# Side-chain changes in a nanobody designed against a nuclease domain-containing protein

The target is a nuclease domain-containing protein from Alphaproteobacteria.

Target sequence: MNAFFKTPMFVSKKLRDFAKGQDCQMRSEWCNGNSETTVLCHSRRRTGTGMAQKPHDFWGYHGCSSCHAHEDKIEDRELFDAVRRTQWAVYQHFGTLTP

Starting nanobody, numbered sequentially along the chain: QVQLQESGGGLVQAGGSLRLSCAASGNTSDIYVMGWYRQAPGKEREFVAGIAKRGVTNYADSVKGRFTISRDNAKNTVYLQMNSLKPEDTAVYYCAVMARDPSVYSDDYRYWGQGTQVTVSS

All structures and effects here are computed, not measured, and come from comparing predicted interfaces.

Round 1. The change M98->K, in the nanobody's CDR3, is predicted to be beneficial. M98 only grazes target D23, whereas K98 forms a salt bridge with it. Lysine has a similar reach to methionine and adds a positive tip, which probably suits this acidic neighbour. The variant becomes the reference, the design on which further changes are made.

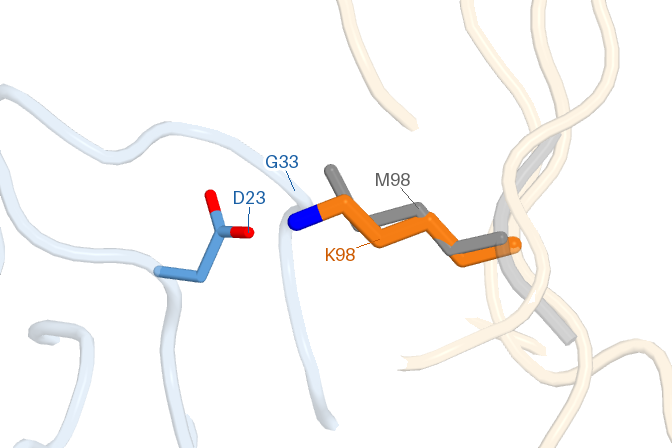
M98->K beside target D23 and G33, with the old side chain in gray, the new one in orange and target residues in blue. The close-ups each come from a single predicted structure, whose polar contacts are dashed; the description keeps to bonds found in a majority of the models.

Round 2. With D108->P in CDR3, the modelled interaction gets stronger. Both residues rest against target R27, but elsewhere binder V33 gains contact with target C31, and binder V104 gains a backbone hydrogen bond to target R85. Proline may hold the loop in a useful shape, and it also removes a negative charge from the vicinity of target D23. P108 joins the reference.

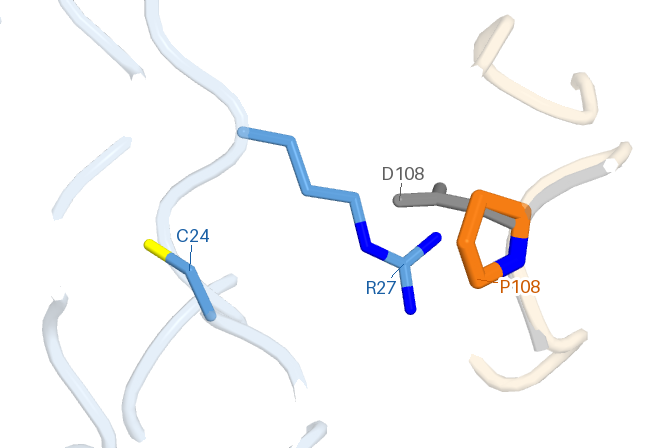
D108->P with target C24 and R27.

Round 3. Next door in CDR3, D107->V is predicted to be neutral. Aspartate and valine alike make only glancing contact with target R27, so swapping a charge for a hydrophobic group seems to matter little here. The reference keeps D107.

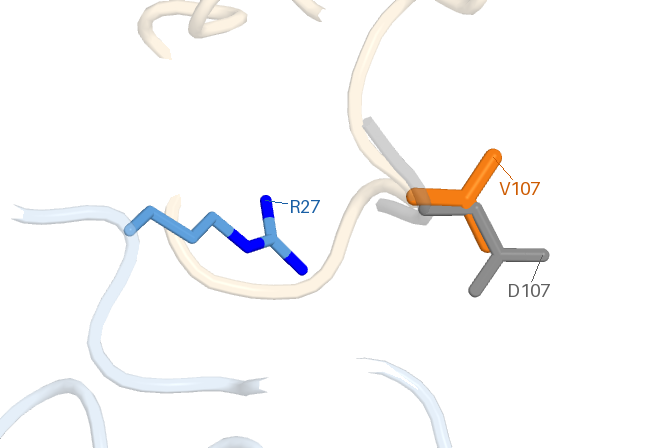
D107->V with target R27.

Round 4. Two CDR2 changes, I51->A and N58->S, together strengthen the modelled interaction. Position 51 remains at the fringe of target C31 and N32. The shorter S58 keeps the hydrogen bond to target N34 and the packing on N32, though it no longer packs on N34, and framework Y37 loses its hydrogen bond to the backbone of target G33. These contacts do not explain the gain, and neither change can be credited alone. Both are carried forward.

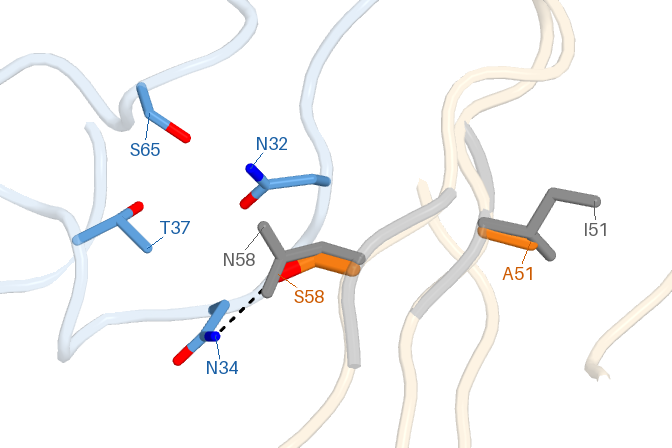
N58->S and I51->A with target N32, N34, T37 and S65.

Round 5. Pairing G50->Y in CDR2 with R100->P in CDR3 is predicted to be strongly deleterious. The model can no longer place the nanobody with confidence. In the reference, G50 lies just beside target N32, where an aromatic ring may not fit, and R100 makes a hydrogen bond to the backbone of target R27 that a proline side chain cannot supply. Either change could be responsible, and both are discarded.

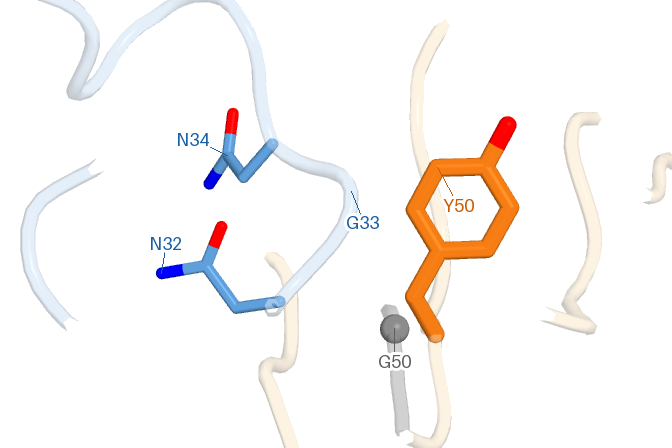
G50->Y with target N32, G33 and N34.

Round 6. When S58->A in CDR2 accompanies Y105->K in CDR3, the modelled interaction gets much weaker. Lacking a hydroxyl, A58 still touches target N32 but loses the hydrogen bond to N34. Y105 lies against R84 and W88 on a target helix, whereas K105 finds no stable partner, perhaps repelled by the arginine. Binder V104 also lets go of target D81 and R85. With two patches disturbed, the blame cannot be divided, and the reference stands.

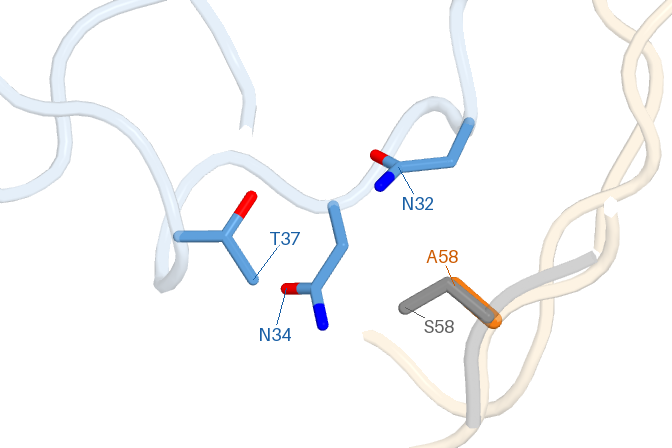
S58->A with target N32, N34 and T37.

Round 7. Y32->I in CDR1 plus A52->S in CDR2 is predicted to be deleterious. Y32 spans target R27 and C31, while I32 reaches only R27. S52 adds a hydrogen bond to the backbone of target E29 and stays on W30, but it too leaves C31. Binder K53 gains a salt bridge to E29, yet the one between binder K98 and target D23 breaks, and binder V33 and V104 lose some packing. The new polar contacts apparently fail to offset the losses, and the pair is dropped.

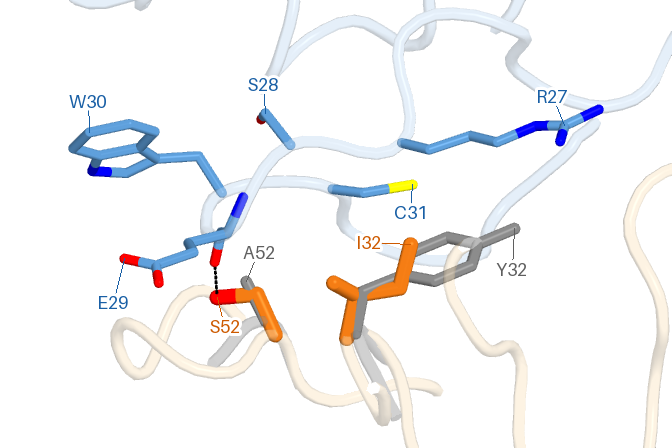
Y32->I and A52->S with target R27, S28, E29, W30 and C31.

Round 8. The modelled interaction gets stronger with A51->I and T57->P in CDR2 and D101->T in CDR3. The restored I51 still only skims target C31 and N32, position 57 has no lasting target contact before or after, and T101 just begins to brush target R27. Binder V104 gains packing on target R84. The benefit may come indirectly through loop shape, though no single change is isolated. All three enter the reference.

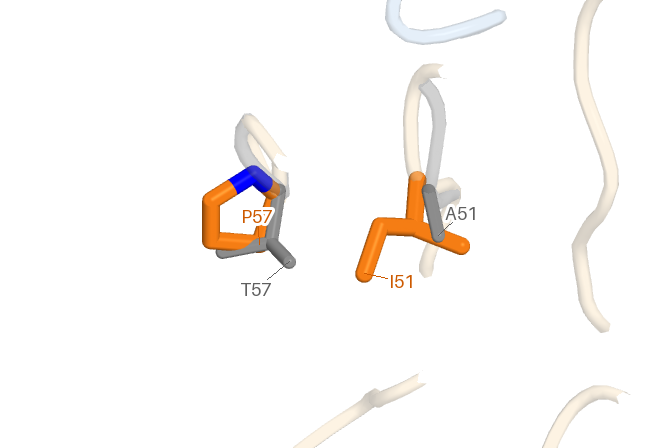
A51->I and T57->P, with no target residue near enough to be drawn.

Round 9. A52->V in CDR2 together with S106->Y in CDR3 is predicted to be highly deleterious. No reliable binding arrangement emerges. In the reference, A52 nestles against target W30 and C31, and S106 forms a backbone hydrogen bond with target R27. Both changes put bulk where a small residue sits close to the target, so crowding at either site is plausible. Neither is kept.

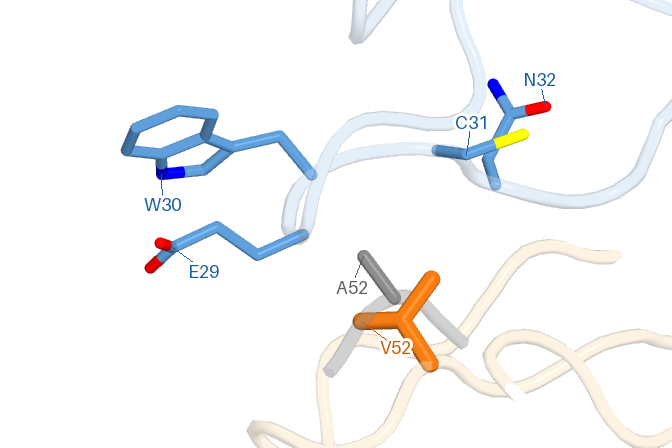
A52->V with target E29, W30, C31 and N32.

Round 10. G50->K alone, in CDR2, makes the modelled interaction far weaker. Glycine hardly meets target N32, while lysine reaches target G33, packing on it and hydrogen bonding to its backbone. However, framework F47 loses its contacts with target G33 and N34, and binder V33 leaves target N32; new packing of binder R100 on target R27 does not compensate. The long side chain seems to wedge existing partners apart, which would also fit the tyrosine of round 5. G50 stays.

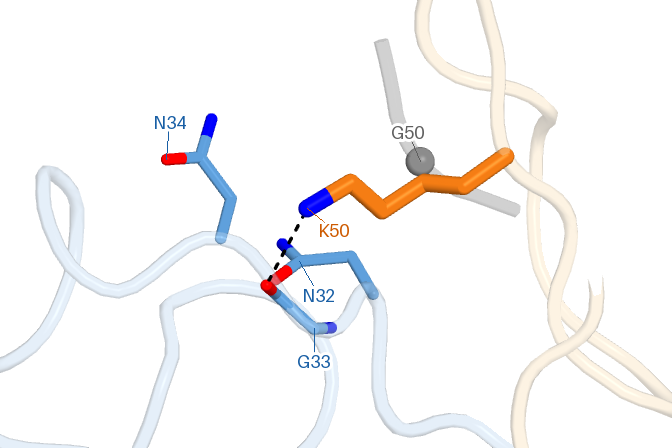
G50->K with target N32, G33 and N34.

Round 11. On its own, A52->S in CDR2 is predicted to be neutral. Serine preserves alanine's packing on target W30 and C31 and adds a hydrogen bond to the backbone of E29, a bond that may only repay the cost of taking the hydroxyl out of water. This points to Y32->I as the likelier culprit in round 7, although the reference has since changed. A52 is retained.

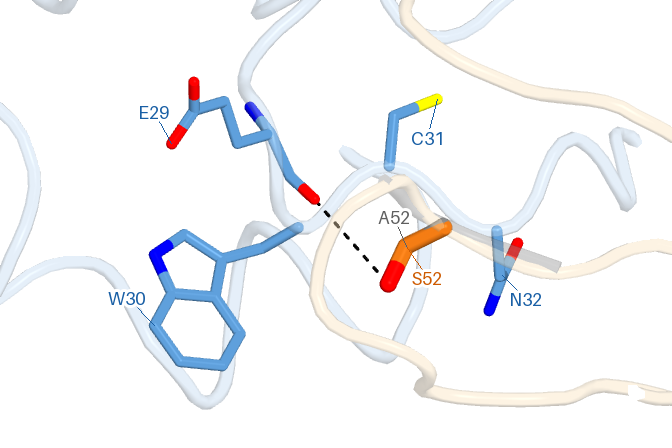
A52->S with target E29, W30, C31 and N32.

Round 12. After I51->V in CDR2, the modelled interaction gets weaker. Both side chains are marginal to target C31 and N32, but binder V33 loses its packing on C31. The effect is probably indirect, and size alone is a poor explanation, since the still smaller alanine was part of the gain in round 4. The reference keeps I51.

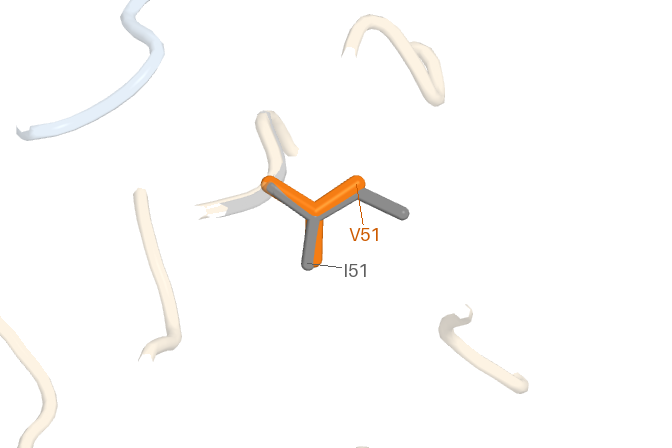
I51->V, with no target residue within drawing range.

Round 13. The CDR1 change Y32->R is predicted to be strongly deleterious. Arginine forms a salt bridge with target E29 but gives up tyrosine's packing on target R27 and C31, and binder R100 loses its hydrogen bond to the R27 backbone. As with isoleucine in round 7, the likely problem is the missing broad ring that covers this part of the target loop. Y32 remains.

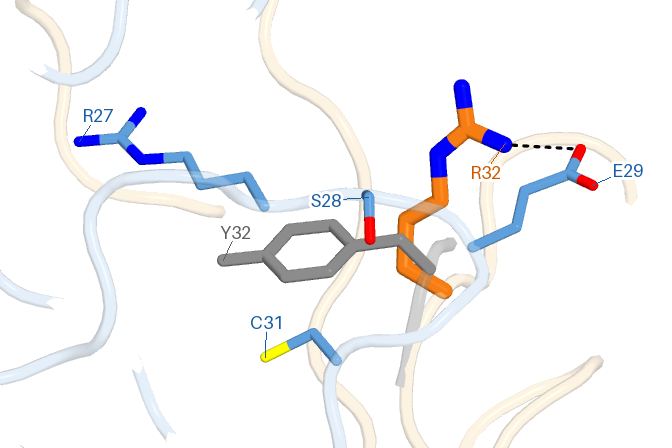
Y32->R with target R27, S28, E29 and C31.

Round 14. R110->K in CDR3 leaves the modelled interaction about the same. Lysine takes over arginine's salt bridge to target D23, so the two positive side chains appear interchangeable here. The reference is unchanged.

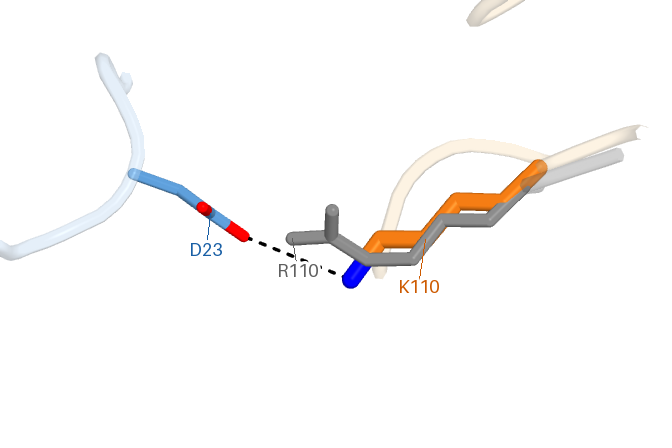
R110->K with target D23.

Round 15. Combining Y32->R in CDR1, I51->T in CDR2 and K98->V in CDR3 greatly weakens the modelled interaction. The nanobody shifts on the target. R32 trades the ring's packing for a hydrogen bond to the target R27 backbone, contact with S28 and a salt bridge to E78. T51 only skirts target N32, and V98 rests on R27 with no charge to offer D23. Binder R100 loses its hydrogen bond to R27 and ends up near the like-charged target R77. Y32->R is already costly alone, so the share of the other changes is unknown. None is adopted.

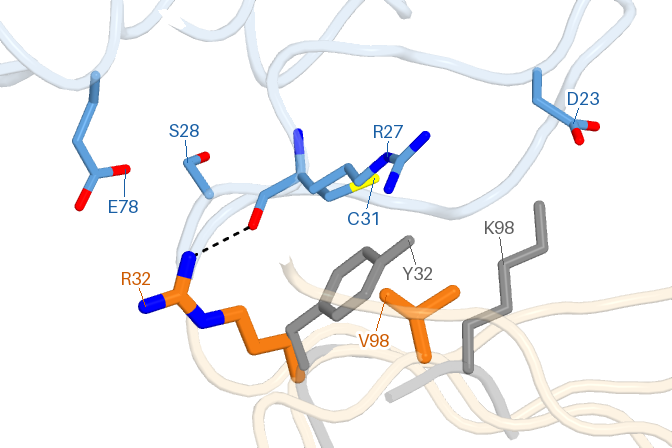
Y32->R and K98->V with target D23, R27, S28, C31 and E78.

Round 16. R110->N in CDR3 is predicted to be neutral. The salt bridge to target D23 disappears, and asparagine makes no persistent contact in its place. Binder K98 also pairs with D23 in the reference, which may make the charge at position 110 redundant. With nothing gained, R110 stays.

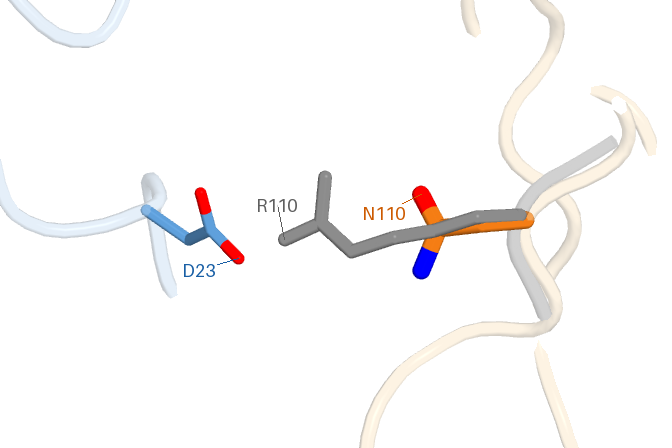
R110->N with target D23.

Round 17. With S58->V in CDR2, the modelled interaction gets much weaker. In the current reference, serine packs on target N32 and N34 and hydrogen bonds to N34. Valine keeps the packing but cannot make that bond, and framework F47 loses contact with target G33. Asparagine and serine both supply the bond, while alanine and valine do not, which suggests that this site needs a polar side chain. S58 is retained.

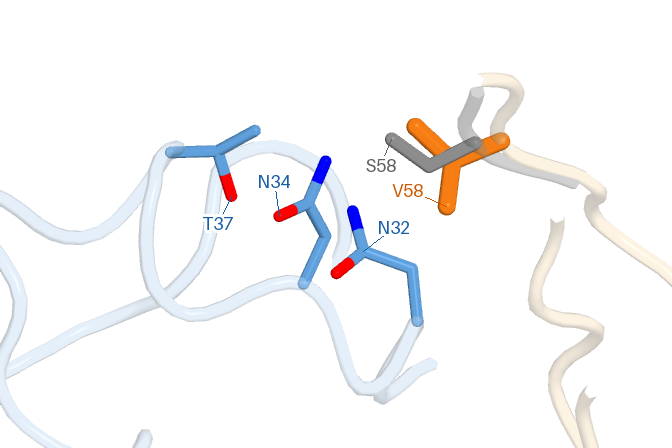
S58->V with target N32, N34 and T37.

The best design overall is the reference from round 8, which differs from the start by T57->P, N58->S, M98->K, D101->T and D108->P. Its modelled interaction is far stronger than that of the starting nanobody, and its interface is predicted with confidence.

Final sequence: QVQLQESGGGLVQAGGSLRLSCAASGNTSDIYVMGWYRQAPGKEREFVAGIAKRGVPSYADSVKGRFTISRDNAKNTVYLQMNSLKPEDTAVYYCAVKARTPSVYSDPYRYWGQGTQVTVSS

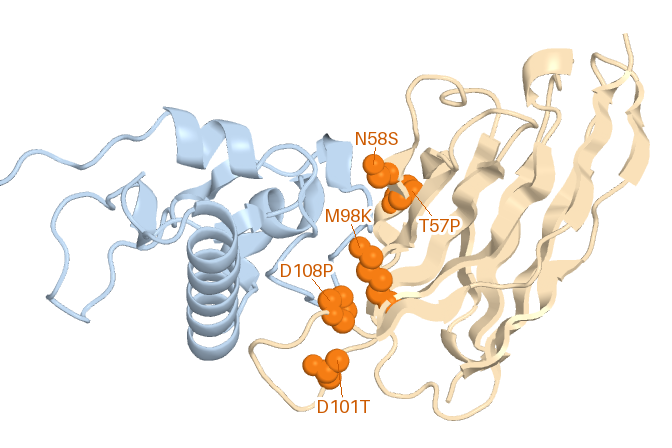
The whole final complex, with the target in pale blue, the nanobody in pale orange and the side chains that differ from the start as orange spheres.

The predictions favor a binder that fits closely along the target loop from R27 to N34. That means a tyrosine ring at binder position 32 over target R27 and C31, alanine or serine at 52 against W30 and C31, and a small hydrogen-bonding residue at 58 for N34. Glycine at 50 appears to leave room for binder V33 and F47 to pack, and isoleucine is preferred to valine at 51. Binder K53 and R54, never varied, hold target E29.

In CDR3, the predictions favor lysine at 98 facing target D23 and proline at 108 against R27, while positions 107 and 110 tolerate the changes tried. Binder R100 and S106 hydrogen bond to target R27, and V104 and Y105 cover the helix from D81 to W88, though their individual importance is untested. The changes to avoid, according to the models, are bulk at 50, loss of the ring at 32 and a nonpolar residue at 58. A new salt bridge or hydrogen bond is unlikely to help if it displaces packing that is already in place.